The target is GTP cyclohydrolase-2 from Vibrio vulnificus.

Target sequence: MAEVRARVDFKVGAKSNIDAEILSFRGLKTDKEHVAVIFKSADVTQEVPLVRMHSECLTGDVFHSSRCDCGEQLEETINRMGESGGIILYLRQEGRGIGLYNKIDAYRLQSEGMNTYEANNHLGFDDDLRDFTEAAQMLEALGIKQIRLVTNNPKKIRELSEYGIEIVEVVNTSAHIKEGNESYLKAKVSHGKHHLKV

Starting minibinder: GKERVIEELARQAKKIFKEQGYSEEEYEYSLNQLIELVKKIEKDPDLLDFFYENSERVIEKYFFGDEDPEDLMRLAQ

Here is the predicted structure of the unmutated complex.
Amino acid sequence: MAEVRARVDFKVGAKSNIDAEILSFRGLKTDKEHVAVIFKSADVTQEVPLVRMHSECLTGDVFHSSRCDCGEQLEETINRMGESGGIILYLRQEGRGIGLYNKIDAYRLQSEGMNTYEANNHLGFDDDLRDFTEAAQMLEALGIKQIRLVTNNPKKIRELSEYGIEIVEVVNTSAHIKEGNESYLKAKVSHGKHHLKV
Amino acid sequence: GKERVIEELARQAKKIFKEQGYSEEEYEYSLNQLIELVKKIEKDPDLLDFFYENSERVIEKYFFGDEDPEDLMRLAQ
Repeated sequence: MAEVRARVDFKVGAKSNIDAEILSFRGLKTDKEHVAVIFKSADVTQEVPLVRMHSECLTGDVFHSSRCDCGEQLEETINRMGESGGIILYLRQEGRGIGLYNKIDAYRLQSEGMNTYEANNHLGFDDDLRDFTEAAQMLEALGIKQIRLVTNNPKKIRELSEYGIEIVEVVNTSAHIKEGNESYLKAKVSHGKHHLKV
Repeated sequence: GKERVIEELARQAKKIFKEQGYSEEEYEYSLNQLIELVKKIEKDPDLLDFFYENSERVIEKYFFGDEDPEDLMRLAQ
């Protein structure tokens, strides 16, 4: 059974001024060093915490590459959750699971005209190798059974649900385009006895 | 109009979801998300045109990359 290994206060964000906690885990399905970043102690202060699963993207998250907006999305999420609370599950799943060096090879092919899945197929990989059950293990280790999930990806919804995490609400990433306060109007509309689609 | 953009995104989404082995239920859920996405941007003709002209890339980045629609437009430049 997965457990929290360490839980440490730290400041995050572009100005290093947003209070958060970073958590490590033991007993995950793989040896990948996933972390959770928790804002406003959302695992205990929110009855149904807001969760975003962010797959590692070195080029965006660290080097702010023009080839992706992963880093901008991460920064926006940190800012919004710093205000309202929430949990980022940062998953060590570079390149949709193919790894950084293979992702760089795929970028070369994309510069030659392939899309991402064509590049992956040319290199001999499945289109998306990510397994999100470790994200569910992290939530379980935190004692969280119900979440509001920020995602557009149906695989994330299915895999968390199949593990036994109840997704009370799915919030599309487009809801975070405007400033942070307005995005919650859309989340609130989907409250109540809505059933979740698979 | 937005109807032609929805039809094009749906066409590409169905192709890509089938190619990647997603269920009809997962496709149907994502189709509902596409309709809501287009409604959200319907007053921005530049985004509508971009989505129509770049439908395959939009589907891939929006669903599997969890990317923001406006950032997709900037990546096209």

Structures and outcomes here are computed rather than measured, so every effect on binding is a prediction.

## Arg74His

Arg74His, in the binder's fourth helix, gives a far poorer predicted binder than the starting design. Arginine forms a salt bridge with target Glu72, whereas the mutant cannot be placed reliably on the target. Histidine, shorter and mostly uncharged, is probably a poor partner for that carboxylate. The starting design remains the incumbent.

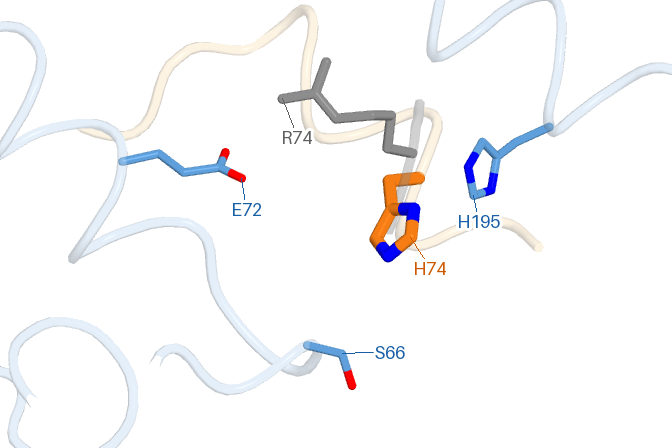
Arg74His near target Ser66, Glu72 and His195, with the old side chain gray, the new one orange and target residues blue. These views use one predicted model apiece and draw its polar contacts as dashes; a bond that most other predictions lack is treated as absent in the text.

## Asp68Gly

Asp68Gly, in the loop before the fourth helix, leaves predicted binding about the same and is not kept. Aspartate rests against target Ile177 but lies near the like charge of target Glu76. In a shifted pose, glycine only grazes target Thr173. Relief of repulsion may offset the lost packing.

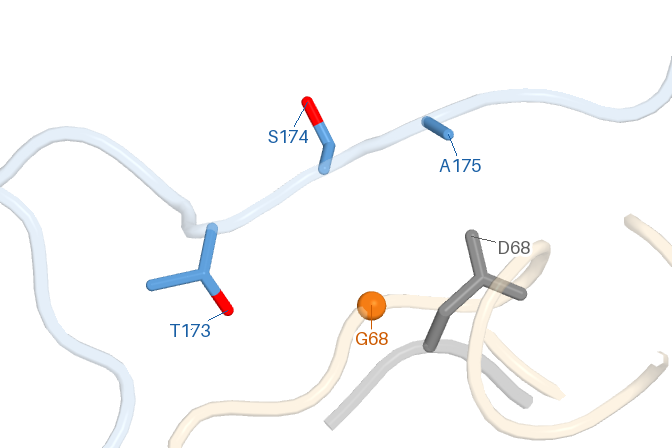
Asp68Gly near target Thr173, Ser174 and Ala175, with the old binder superposed on the new pose.

## Tyr22Gln

The predicted effect of Tyr22Gln, in the loop after the first helix, is negative. Tyrosine lies against target Pro154 and Lys155, which glutamine hardly reaches. The binder shifts and loses hydrogen bonds to target Asn152 and Asn172. A flexible amide seems a poor replacement for a broad ring on this surface.

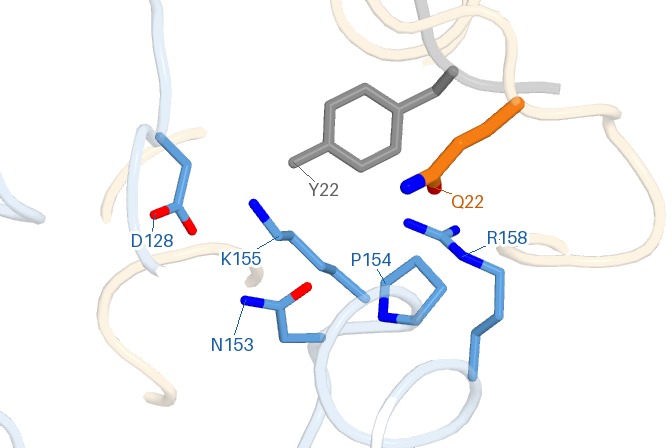
Tyr22Gln beside target Pro154, Lys155 and Arg158.

## Gln20Asn

Gln20Asn, at the end of the first helix, yields a better predicted binder and becomes the incumbent. Glutamine only brushes target Tyr117 and Asp127, and asparagine just the latter, so the gain probably comes from an accompanying shift in pose.

Target Arg158 now hydrogen-bonds to the backbone of binder Gly21 and packs with binder Tyr22, while binder Ser30 bonds to the backbone of target Asn152. In exchange, the side chains of binder Gln33 and Tyr62 lose their hydrogen bonds to target Asn172 and Asn152, respectively.

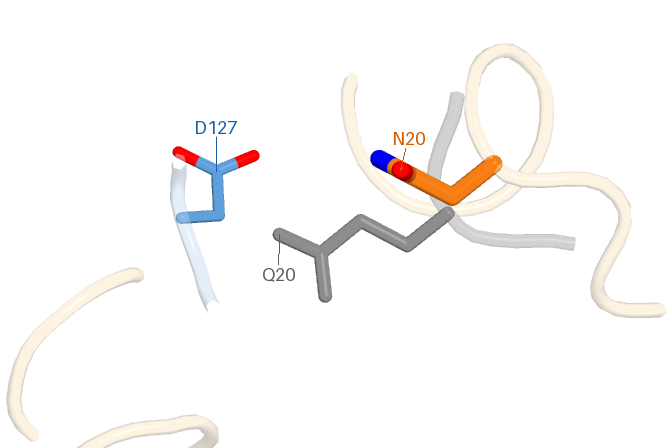
Gln20Asn near target Asp127, with the old binder superposed on the new pose.

## Arg57Lys, Tyr62Lys and Leu75Glu

Combining Arg57Lys and Tyr62Lys in the third helix with Leu75Glu in the fourth has a strongly negative predicted effect. No dependable pose emerges. In the incumbent, Arg57 and Leu75 make no consistent target contact, while Tyr62 packs against target Asn152, bonds to it through the backbone, and hydrogen-bonds to target Asn172. Losing the tyrosine is the likeliest cause, although this mutant cannot separate the three.

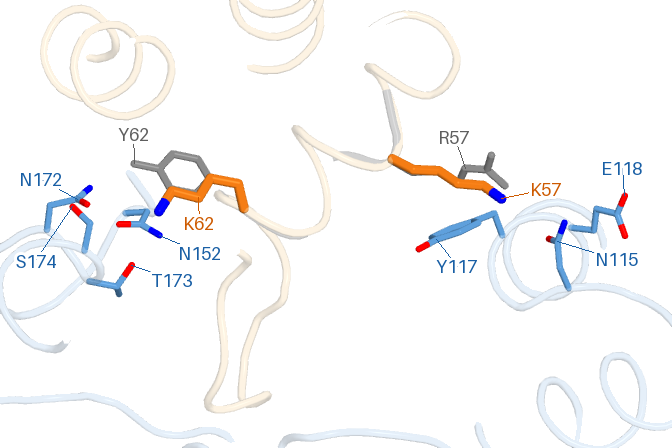
Tyr62Lys and Arg57Lys overlaid on the incumbent's pose, with target residues including Tyr117, Asn152 and Asn172.

## Phe17Tyr, Gln33Ala and Lys61Arg

Phe17Tyr, Gln33Ala and Lys61Arg, in the first, second and third helices, are together about neutral for predicted binding, and the incumbent stays. Either ring at position 17 meets target Pro154, and alanine, like glutamine, touches target Asn172. Position 61 trades a marginal contact with target Arg96 for one with target Arg67. Extra packing by binder Tyr29 and Phe63 brings no evident net gain.

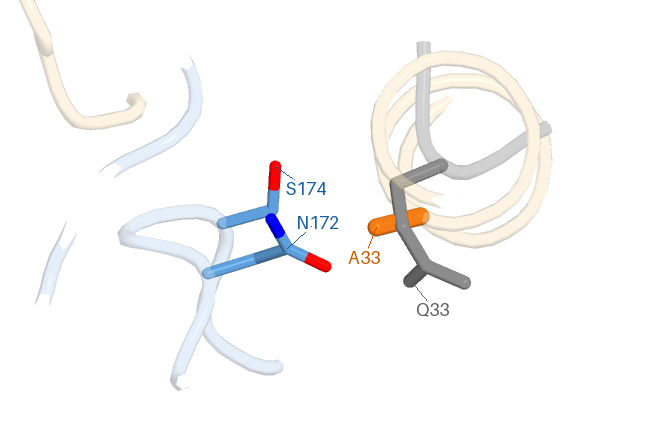
Gln33Ala beside target Asn172 and Ser174.

## Arg74Lys

With Arg74Lys in the fourth helix, predicted binding is essentially unchanged, and arginine is retained. In this incumbent Arg74 has no steady partner, whereas lysine forms a salt bridge with target Glu72. The contrast with histidine suggests that positive charge suits the site, though the two substitutions are made in different backgrounds.

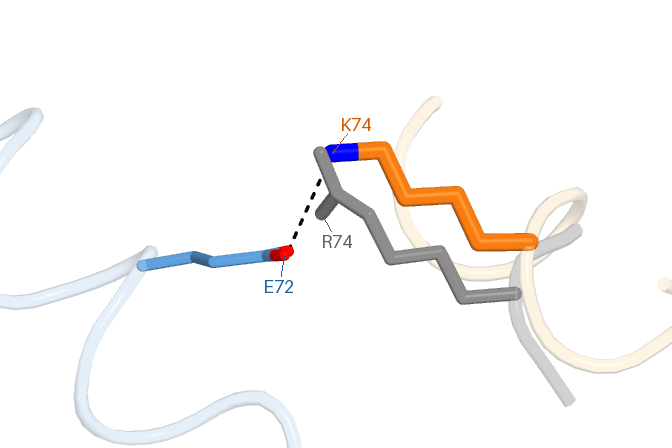
Arg74Lys and target Glu72, with the old binder superposed on the new pose.

## Tyr62Lys

On its own, Tyr62Lys in the third helix makes a much poorer predicted binder. The model finds no convincing placement, so this substitution suffices for a loss like that of the earlier triple mutant containing it. Lysine presumably cannot reproduce tyrosine's combination of a flat face against target Asn152 and a hydrogen bond to target Asn172.

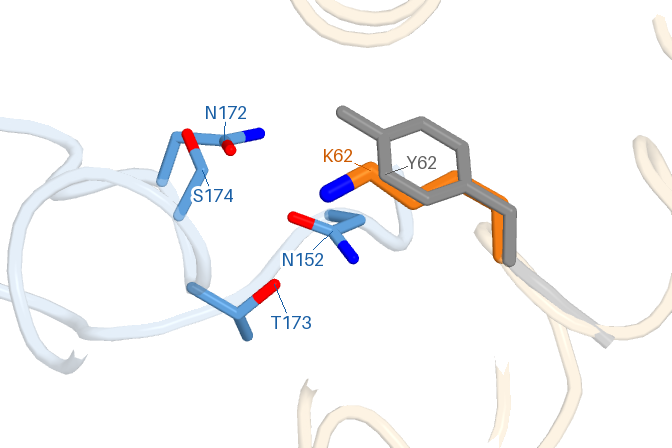
Tyr62Lys overlaid on the incumbent's pose, near target Asn152, Asn172, Thr173 and Ser174.

## Tyr27Phe

The second-helix mutant Tyr27Phe is a poorer predicted binder. Tyrosine only skims target Pro154, and phenylalanine has no lasting contact, so local interactions do not explain the result. The pose shifts, however, undoing the contacts of binder Gly21 and Tyr22 with target Arg158 and the bond from binder Ser30 to target Asn152. Binder Asp71 also approaches the like charge of target Glu72.

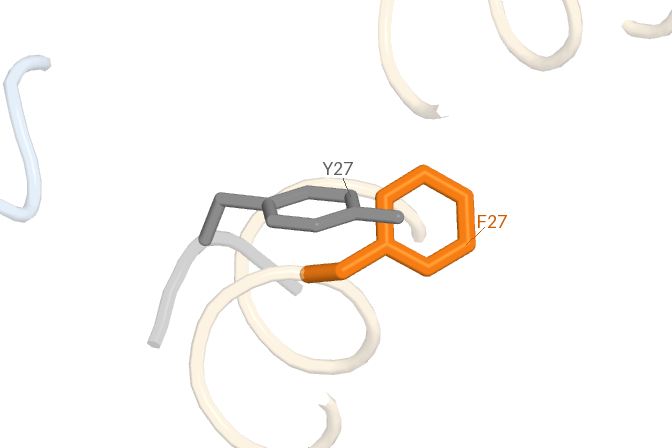
Tyr27Phe, with the old binder superposed on the new pose and no target residue near enough to draw.

## Gly21Trp

Gly21Trp, in the loop after the first helix, has a large negative predicted effect. Tryptophan keeps the backbone hydrogen bond to target Arg158 and adds packing there, but the binder moves: its Tyr22 leaves target Pro154 and Lys155, and its Ser30 stops packing against target Asn152. The loop may need glycine's small size or backbone freedom to seat the neighboring ring.

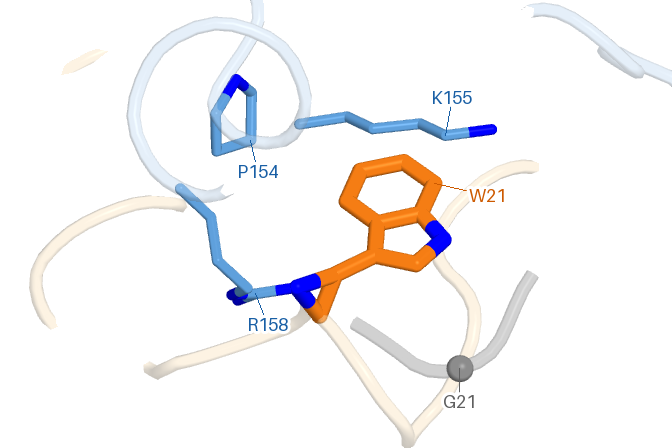
Gly21Trp near target Pro154, Lys155 and Arg158, with the old binder superposed on the new pose.

## Tyr22Gln in the Asn20 background

Repeated in the binder carrying Asn20, the loop substitution Tyr22Gln gives a far poorer predicted binder. Here tyrosine covers target Arg158 as well as Pro154 and Lys155, and without it no reliable pose is found. The ring's wider role may explain why the penalty is greater than before.

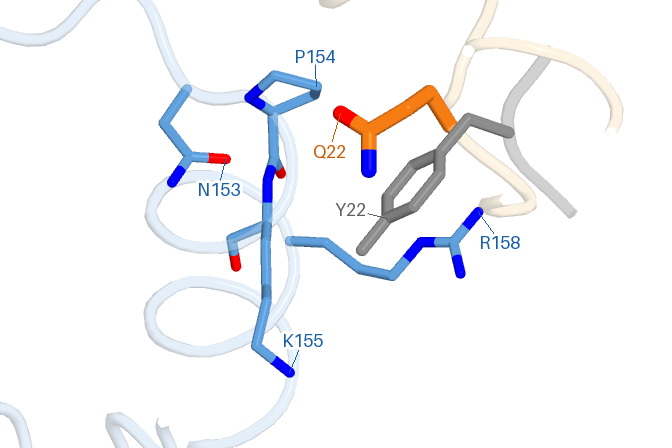
Tyr22Gln overlaid on the incumbent's pose, beside target Asn153, Pro154, Lys155 and Arg158.

## Gln33Met

For Gln33Met, in the second helix, the predicted effect is negative. Methionine keeps glutamine's contact with target Asn172 and also reaches target Asn152. The pose shifts, and despite new contacts elsewhere, binder Gly21 and Tyr22 release target Arg158, and binder Ser30 loses its bond to target Asn152. Since alanine is tolerated here within a triple mutant, methionine's nonpolar bulk is a likelier cause than the missing amide.

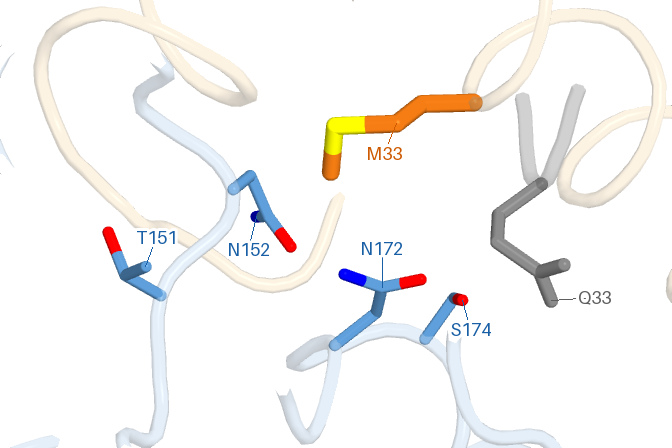
Gln33Met among target Thr151, Asn152, Asn172 and Ser174.

## Tyr29Thr, Lys40Tyr and Asp66Tyr

Tyr29Thr and Lys40Tyr in the second helix, with Asp66Tyr in the loop after the third, produce a much poorer predicted binder. Its placement is uncertain. The incumbent's Tyr29 lightly touches target Val170 and Asn172, and its Lys40 lies near the like charge of target Lys178.

Binder Asp66 is far more engaged. It forms a salt bridge with target Lys156, hydrogen-bonds to target Thr151 and the backbones of target Asn152 and Asn153, and bonds through its own backbone to target Arg52. A bulky neutral ring is unlikely to sustain this network, though its effect is not isolated.

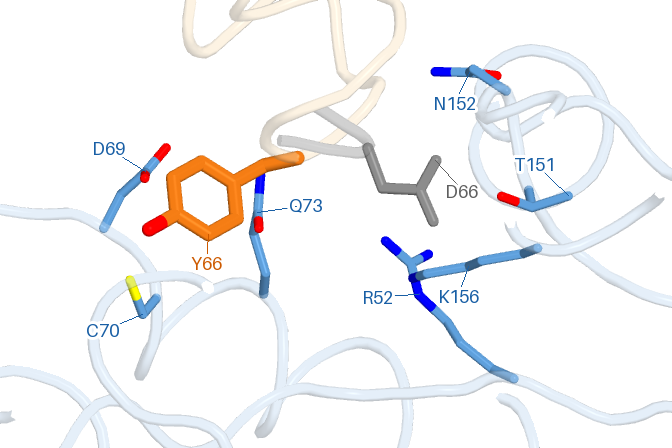
Asp66Tyr overlaid on the incumbent's pose, with target residues including Arg52, Thr151, Asn152 and Lys156.

## Ser30Glu, Leu47Phe and Pro69Gln

The joint predicted effect of Ser30Glu, Leu47Phe and Pro69Gln, in the second, third and fourth helices, is strongly negative. No trustworthy complex results. In the incumbent, Ser30 fits against target Asn152 and bonds to its backbone, Pro69 rests on target Ser174, and Leu47 has no regular target contact. Glutamate may crowd the serine's site, but the other substitutions could also disturb the interface or the fold.

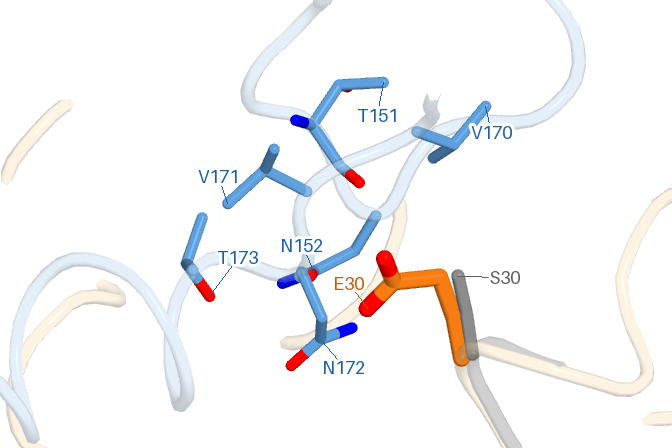
Ser30Glu overlaid on the incumbent's pose, near target Thr151, Asn152, Val170 and Asn172.

## Tyr22Phe, Glu67Met and Asp71Met

The loop substitutions Tyr22Phe and Glu67Met, with Asp71Met in the fourth helix, make a better predicted binder, and all three are kept. Phenylalanine preserves the packing against target Pro154, Lys155 and Arg158, suggesting that the hydroxyl is dispensable.

Before substitution, binder Glu67 sits near target Asp69, and binder Asp71 near target Asp69 and Glu76. Afterward, binder Met67 packs against target Asp69 and retains the backbone bonds to target Asn152 and Thr173, while binder Met71 lies on target Glu72 and Gln73. Replacing repulsion with packing plausibly explains the gain, but no single substitution can be credited.

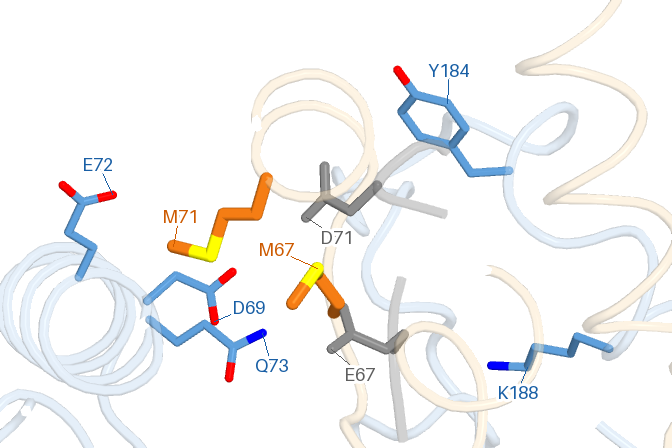
Glu67Met and Asp71Met, with target residues including Asp69, Glu72 and Gln73.

## What the predictions favor

The best design carries Gln20Asn, Tyr22Phe, Glu67Met and Asp71Met. It is a far better predicted binder than the starting design, with a confidently modeled interface.

Final sequence: GKERVIEELARQAKKIFKENGFSEEEYEYSLNQLIELVKKIEKDPDLLDFFYENSERVIEKYFFGDMDPEMLMRLAQ

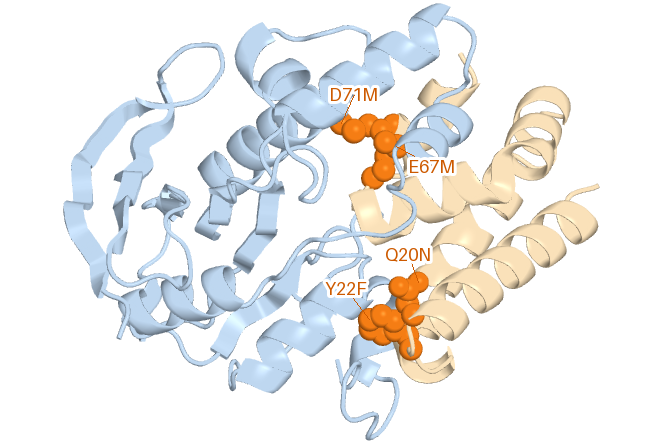
The whole final complex, with the target pale blue, the binder pale orange and side chains that differ from the start as orange spheres.

The modeled interface centers on the target stretch from Thr151 to Arg158. The predictions favor an aromatic ring at binder position 22, preceded by glycine, and tyrosine at position 62 against target Asn152 and Asn172. Binder Ser30 and Asp66 supply short polar side chains for hydrogen bonding, although the evidence for keeping them comes from combined substitutions. Binder Asn20 and Tyr27 appear to help indirectly, through the pose.

Opposite the target's acidic Asp69, Glu72 and Glu76, the favored arrangement is neutral packing side chains at binder positions 67 and 71, with arginine or lysine at 74. The predictions argue against carboxylates at 67 and 71, flexible polar replacements for the rings at 22 and 62, and substitutions such as Gly21Trp or Gln33Met that gain a local contact while displacing established ones.